Mutations in a nanobody modelled against a BON domain-containing protein

The target is a BON domain-containing protein from Armatimonadota, possibly represented here by a single domain.

Target sequence: MVDQKDVRGLRTARTEMSKRGIDIARSDLQLRHGVLMVRGVIVPMPGSNISDVKIEMDHIARLLRQKPEIREVILDCKYQ

Starting nanobody, numbered sequentially along the chain: EVQLVESGGGLVQAGGSLRLSCVASGITDGLFYMAWYRQPPGNERDWVATILGGNIHYADSVKGRFTVSRDNAKNTLYLQMNSLEPEDTATYYCWDQLNIIWGQGTLVTVSS

Predicted structure:
């Protein structure tokens, strides 16, 4: 059964990543019971001012942990 | 539920123009985090253009020839393709980053 809080949390995560210029097309995001798992390939979008996408994603994860729908973020992804 | 439907593909001679449409249905955020990609026959999907909020960015191979626009009243993203070359032959896909959804694609064939 899909938890509606998890659905909102996924949209929040995609929005924050997109706002900060992360290309999530090759990513795999799953959110279960407030735990966001980020897998797949994480790259900067063309035109973004990201010098180090891993550092930027670590920053985004910190911001996401402050959201009411997300209590934990696990980064298990590859950066390009 | 969001769905994306591309249209406007077809056969065109080199030097010609086509306008592709990507119509979004369902709940959207105004088409602010979108992209166009293309997949040439027998090749991997390549990035074409990105809409990132108020900014539009293009791959070097299409810069100056292709223009992205959107009509939020119609929930439609456009790709105007001018000065088409045979290497532009591909299936063109739109991508909605916020909803994690691809369209089914529209085939563009550019003959010499």
């Amino acid at each position: 059964m899909v938890d509606q809080k998890d659905v909102r949390g996924l949209r929040t995560a995609r929005t924050e990543m997109s706002k900060r210029g992360i290309d999530i097309a090759r990513s795999d995001l799953q959110l279960r019971h407030g735990v966001l798992m980020v897998r797949g390939v994480i790259v900067p979008m063309p035109g973004s001012n990201i010098s180090d996408v891993k550092i930027e994603m670590d920053h985004i994860a910190r911001l996401l942990r402050q959201k009411p729908e997300i209590r934990e973020v696990i980064l298990d992804c590859k950066y390009q | 539920e969001v769905q994306l439907v591309e249209s406007g593909g077809g056969l065109v001679q080199a030097g010609g123009s086509l306008r592709l449409s990507c119509v979004a249905s369902g709940i959207t955020d105004g088409l602010f985090y979108m992209a166009w990609y293309r997949q040439p026959p027998g090749n991997e999907r390549d990035w074409v253009a990105t809409i990132l909020g108020g900014n539009i960015h293009y791959a070097d191979s299409v810069k100056g020839r292709f223009t992205v626009s959107r009509d939020n009243a119609k929930n439609t993203l456009y790709l105007q393709m001018n000065s088409l070359e045979p290497e532009d032959t591909a299936t063109y896909y739109c991508w909605d980053q916020l909803n994690i959804i691809w369209g089914q694609g529209t085939l563009v064939t550019v003959s010499s």

All structures and effects on binding are computed predictions, and none has been measured.

Mutant 1. With p.Ile100Gly in CDR3, predicted binding is improved over the starting design. Ile100 lies against the target's Arg14 and Ile24, whereas glycine only grazes Arg14. The binder's Thr50 also loses contact with target Met45, and its Leu98 with Arg14. These losses do not explain the gain, though glycine may let the loop settle more easily. This mutant becomes the current lead.

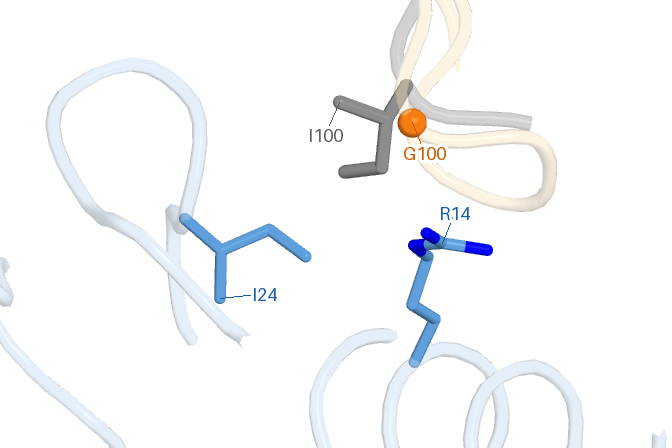
Close-up of p.Ile100Gly near target Arg14 and Ile24, with the old side chain gray, the new one orange and target residues blue. These views use one predicted model apiece and draw its polar contacts as dashes; the text goes by what most predictions agree on, which may be fewer bonds.

Mutant 2. The CDR3 mutation p.Leu98Tyr comes out behind the current lead in the prediction. Leu98 rests on the target's Thr15, while tyrosine meets Ser18 and hydrogen-bonds through its backbone to Arg14. The large ring may suit this polar stretch of helix poorly. Leu98 stays.

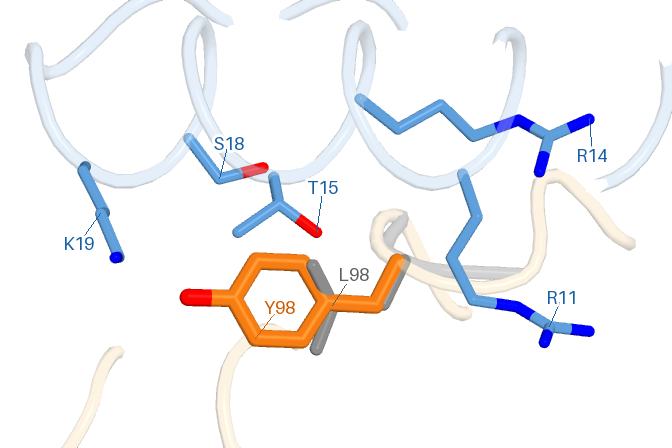
Close-up of p.Leu98Tyr with target Arg14, Thr15 and Ser18.

Mutant 3. On introducing p.His57Ser in CDR2, predicted affinity falls. The histidine ring sits against Pro46 in a target loop, which serine scarcely reaches. Ring-to-proline contact is often favorable, and its loss probably accounts for the decline. His57 is retained.

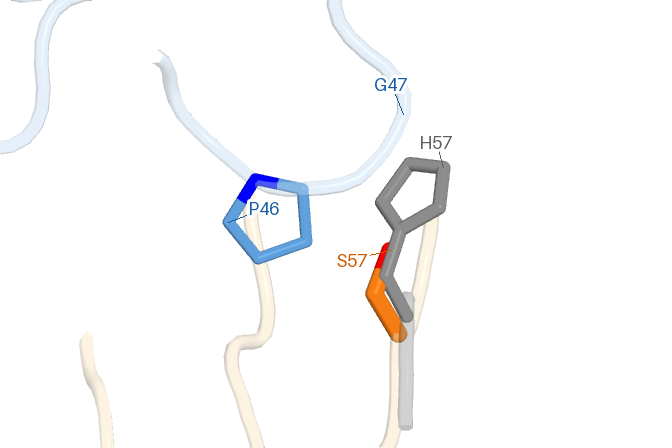
Close-up of p.His57Ser with target Pro46 and Gly47.

Mutant 4. Combining p.Leu52His in CDR2 with p.Gln97Tyr in CDR3 gives a nanobody predicted to bind more weakly. His52 keeps leucine's contact with target Met45 and adds a hydrogen bond to the Ser18 backbone, while the binder's Tyr33 gains contact with Lys19. Gln97 hydrogen-bonds to target Ser18 and the backbones of Ile22 and Ile24, and also leans on Ile24. Tyrosine exchanges all this for a hydrogen bond to Asp23 and contact with Asp23 and Met45. That exchange is a plausible cause, but the mutations are not separated. Neither is kept.

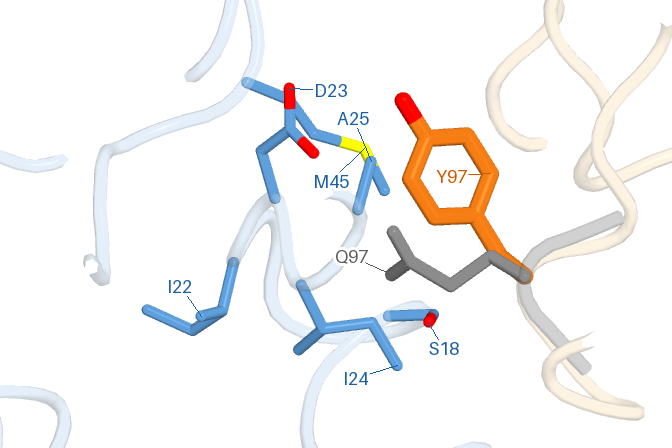
Close-up of p.Gln97Tyr with target Ser18, Ile22, Asp23, Ile24 and Met45.

Mutant 5. Predicted affinity rises with p.Leu98Asn in CDR3. Leucine offers nonpolar contact with the target's Thr15, whereas asparagine forms a hydrogen bond to Ser18. A compact amide seems a better match for this hydroxyl-bearing helix face than leucine or tyrosine. The current lead now carries Gly100 and Asn98.

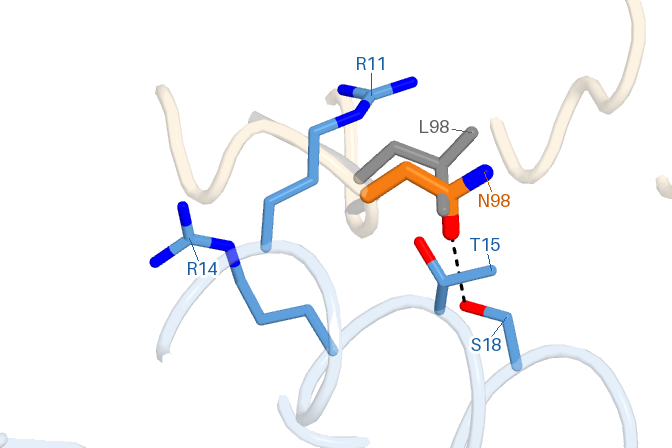
Close-up of p.Leu98Asn with target Arg14, Thr15 and Ser18.

Mutant 6. When p.Leu52Ile in CDR2 accompanies p.Gly100Leu in CDR3, predicted binding is greatly reduced. In the current lead, Leu52 contacts target Met45 and Gly100 just brushes Arg14, but the mutant cannot be placed reliably on the target. Renewed bulk at 100 or branching near the backbone at 52 could be responsible. Both mutations are dropped.

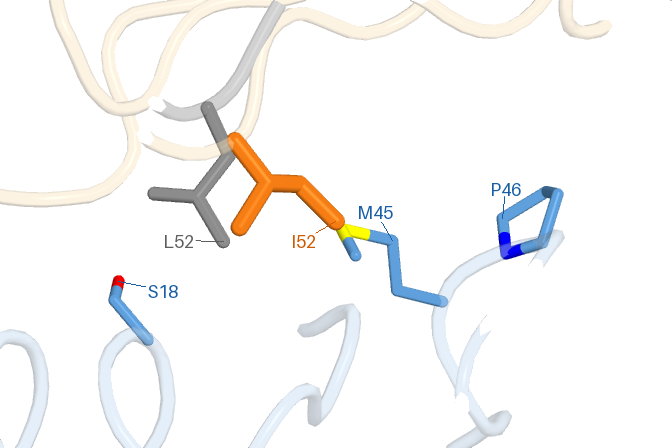
Close-up of p.Leu52Ile, overlaid on the earlier design's pose, with target Ser18, Met45 and Pro46.

Mutant 7. The CDR3 mutation p.Asn98Lys comes out far behind in the prediction. Lysine touches target Thr15 but gives up the hydrogen bond to Ser18. Elsewhere, the binder's Gln97 gains contact with Asp23 and its Tyr33 loses Met45. A positive charge near the target's Arg11 and Arg14 may add repulsion to the cost of the lost bond. Asn98 remains.

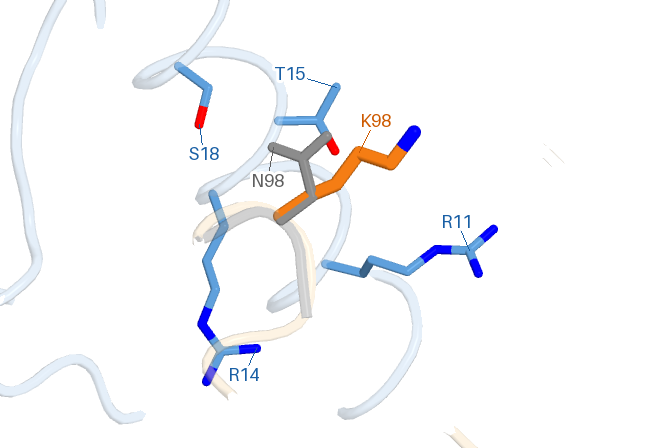
Close-up of p.Asn98Lys with target Arg11, Arg14, Thr15 and Ser18.

Mutant 8. With p.Trp95Met in CDR3, predicted affinity falls sharply. Trp95 covers the target's Ile24 and Ala25, and with methionine the binding geometry becomes uncertain. A flexible chain probably cannot replace the broad, rigid indole on this nonpolar patch. The current lead is unchanged.

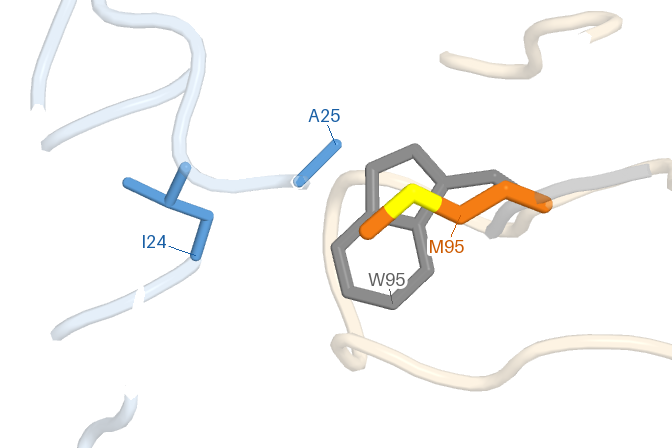
Close-up of p.Trp95Met, overlaid on the earlier design's pose, with target Ile24 and Ala25.

Mutant 9. A nanobody carrying p.Tyr33Trp in CDR1 and p.Trp95Leu in CDR3 is predicted to bind much more weakly. Tyr33 ordinarily lies against target Ser18 and Met45, and Trp95 against Ile24 and Ala25, but no dependable complex emerges here. Losing Trp95 may be enough, given mutant 8, so the effect of Trp33 is unknown. Neither mutation is carried forward.

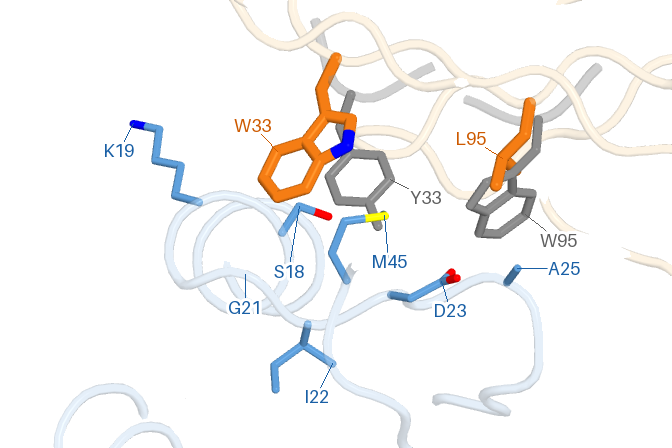
Close-up of p.Tyr33Trp and p.Trp95Leu with target Ser18, Ala25, Met45 and nearby residues.

Mutant 10. Pairing p.Tyr33Ala with p.Trp95Pro also leaves predicted binding greatly reduced. The binder loses the rings that meet target Ser18 and Met45 on one side and Ile24 and Ala25 on the other, and its placement is unresolved. Proline could also distort the base of CDR3, but the individual contributions cannot be distinguished. The pair is discarded.

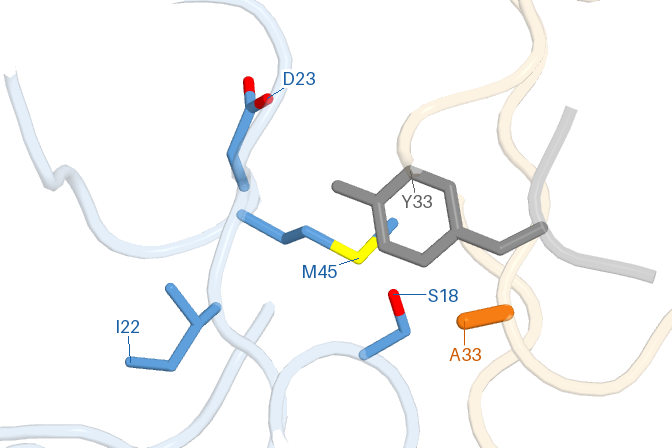
Close-up of p.Tyr33Ala with target Ser18, Ile22, Asp23 and Met45.

Mutant 11. Predicted affinity drops steeply with p.Gln97His in CDR3, and no trustworthy arrangement of the complex is found. Histidine can form hydrogen bonds, but its ring probably cannot match the reach and geometry with which glutamine links target Ser18 to the Ile22 and Ile24 backbones. Gln97 is kept.

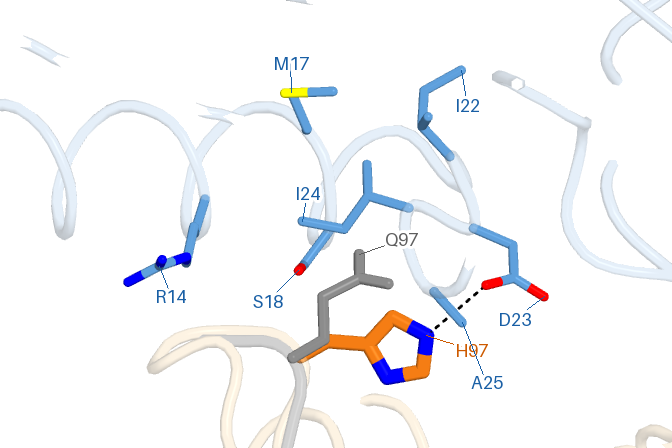
Close-up of p.Gln97His with target Ser18, Ile22 and Ile24.

Mutant 12. The mutation p.Trp95Ile finishes far behind the current lead in the prediction. Tryptophan's contact with target Ile24 and Ala25 gives way to an ill-defined complex. As with methionine, hydrophobicity alone appears insufficient, suggesting that the size and flat shape of the indole matter. Trp95 stays.

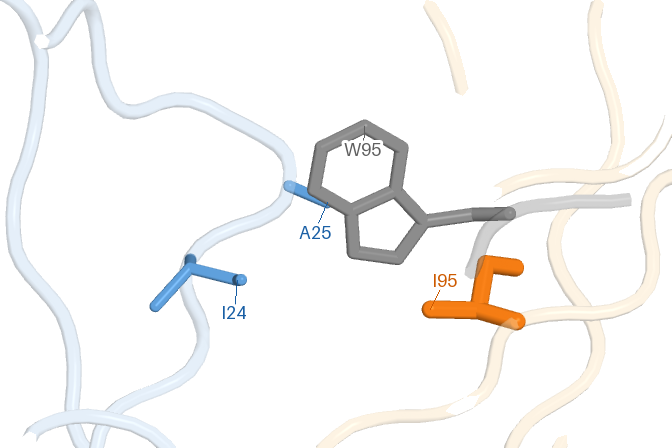
Close-up of p.Trp95Ile with target Ile24 and Ala25.

Mutant 13. With p.Gln97Ile, the nanobody is predicted to bind far more weakly. Isoleucine cannot make glutamine's side-chain hydrogen bonds and only skims target Arg14, Ser18 and Ile24. The binder shifts, so that its Glu44 forms a salt bridge with Arg26, its Leu52 meets Ser18 and its Asn98 hydrogen-bonds to Thr15. Meanwhile, its Tyr33 leaves Ser18 and Met45, and its His57 leaves Pro46. The new contacts apparently do not compensate, and the mutation is set aside.

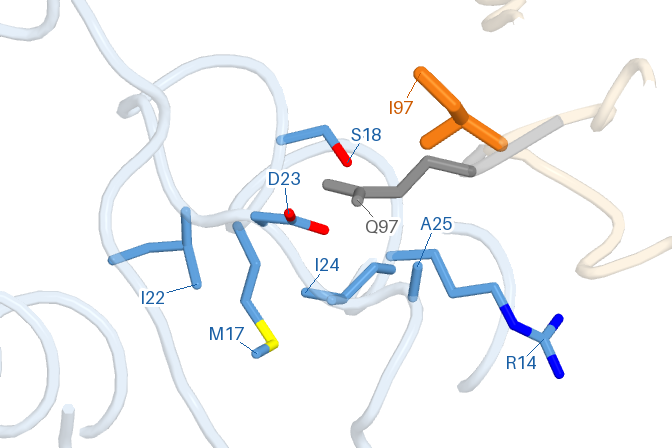
Close-up of p.Gln97Ile with target Arg14, Ser18, Ile22 and Ile24.

Mutant 14. Predicted binding is greatly reduced by p.Gln97Leu, and the position of the binder is indeterminate. Leucine is close to glutamine in size but has no polar groups to offer target Ser18 or the Ile22 and Ile24 backbones. This points to the amide as the feature that matters. The current lead keeps Gln97.

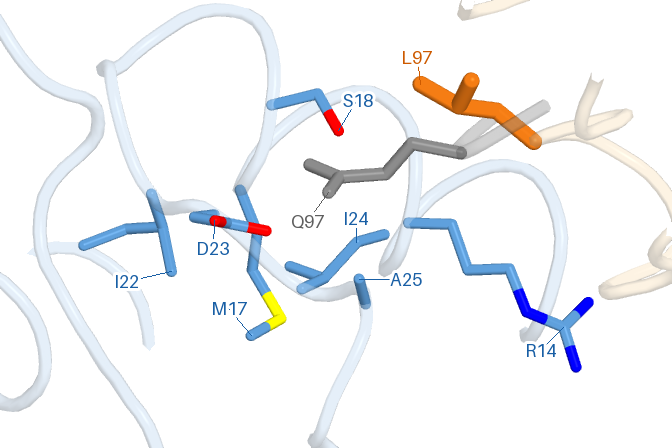
Close-up of p.Gln97Leu with target Ser18, Ile22 and Ile24.

Mutant 15. Together, p.Tyr33Phe in CDR1 and p.Leu52Gln in CDR2 come out ahead in the prediction. Phe33 retains tyrosine's contacts with target Ser18 and Met45 and adds Ile22 and Asp23. Gln52 trades leucine's contact with Met45 for hydrogen bonds to the backbones of Ser18 and Lys19, and the binder's framework Tyr37 gains contact with Arg26. The ring may sit more snugly without its hydroxyl, and the amide may satisfy exposed backbone at the helix end, but neither can be credited alone. Both join the current lead.

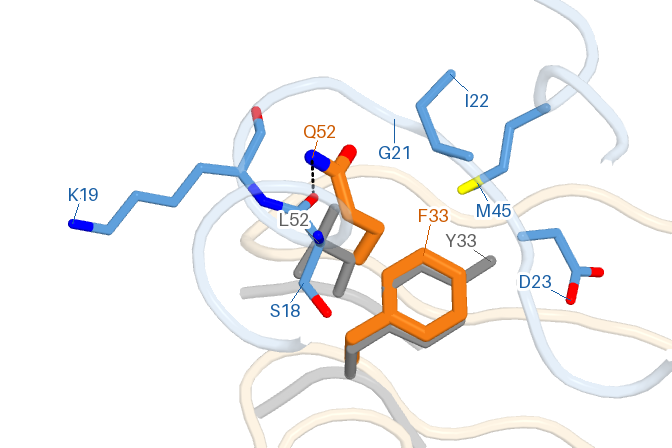
Close-up of p.Tyr33Phe and p.Leu52Gln with target Ser18, Lys19, Ile22, Asp23 and Met45.

Mutant 16. Following p.Phe33Asn in CDR1, predicted affinity falls markedly. Asparagine hydrogen-bonds to target Ser18 but loses the ring's packing against Ser18, Ile22, Asp23 and Met45. The binder's Phe32, Tyr37 and Thr50 also lose contact with Ser18, Arg26 and Met45, respectively. The ring therefore seems to support the surrounding interface in a way that a small polar residue cannot. Phe33 is retained.

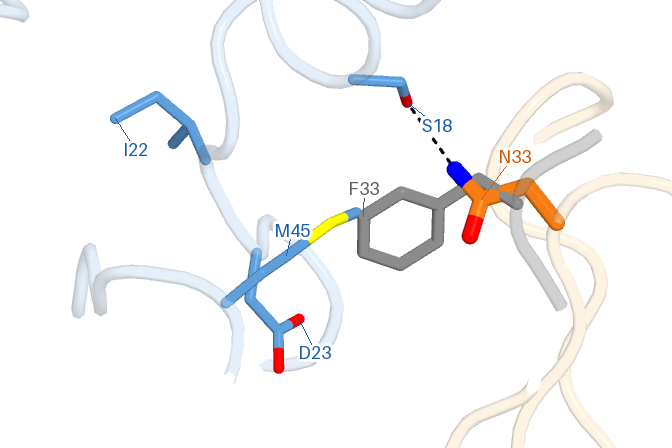
Close-up of p.Phe33Asn with target Ser18, Ile22, Asp23 and Met45.

The best design overall is mutant 15, which carries p.Tyr33Phe, p.Leu52Gln, p.Leu98Asn and p.Ile100Gly. It is predicted to bind much more tightly than the starting nanobody, and its interface is modelled with confidence.

Final sequence: EVQLVESGGGLVQAGGSLRLSCVASGITDGLFFMAWYRQPPGNERDWVATIQGGNIHYADSVKGRFTVSRDNAKNTLYLQMNSLEPEDTATYYCWDQNNGIWGQGTLVTVSS

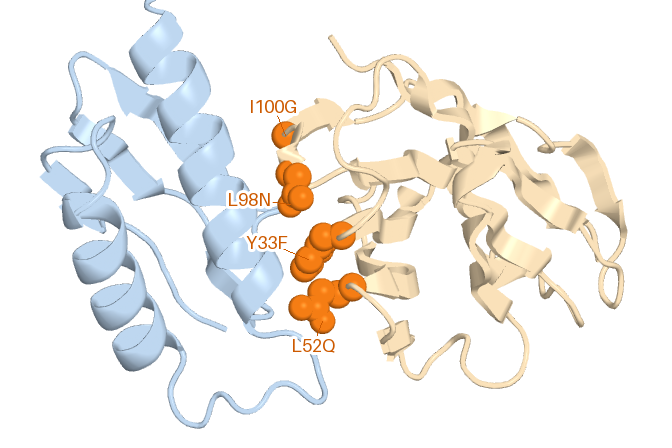
The whole final complex, with the target pale blue, the binder pale orange and side chains that differ from the start as orange spheres.

The predictions favor a binder that combines amides around the target's Ser18 with rings against the neighboring loops. Binder position 97 calls for glutamine, linking Ser18 to the Ile22 and Ile24 backbones, and position 98 for asparagine, which also bonds to Ser18. Tryptophan is preferred at 95 over target Ile24 and Ala25, histidine at 57 against Pro46, and glycine at 100 beside Arg14. Phenylalanine at 33 and glutamine at 52 are favored as a pair. The binder's Asp29 and Asn99 engage target Arg11, and its Tyr37 bonds to Asp23, although these positions are untested.

The predictions argue against replacing Gln97 with a nonpolar chain or a ring, exchanging Trp95 for a smaller hydrophobic residue, putting a small polar residue at 33 or 57, and placing lysine or tyrosine at 98.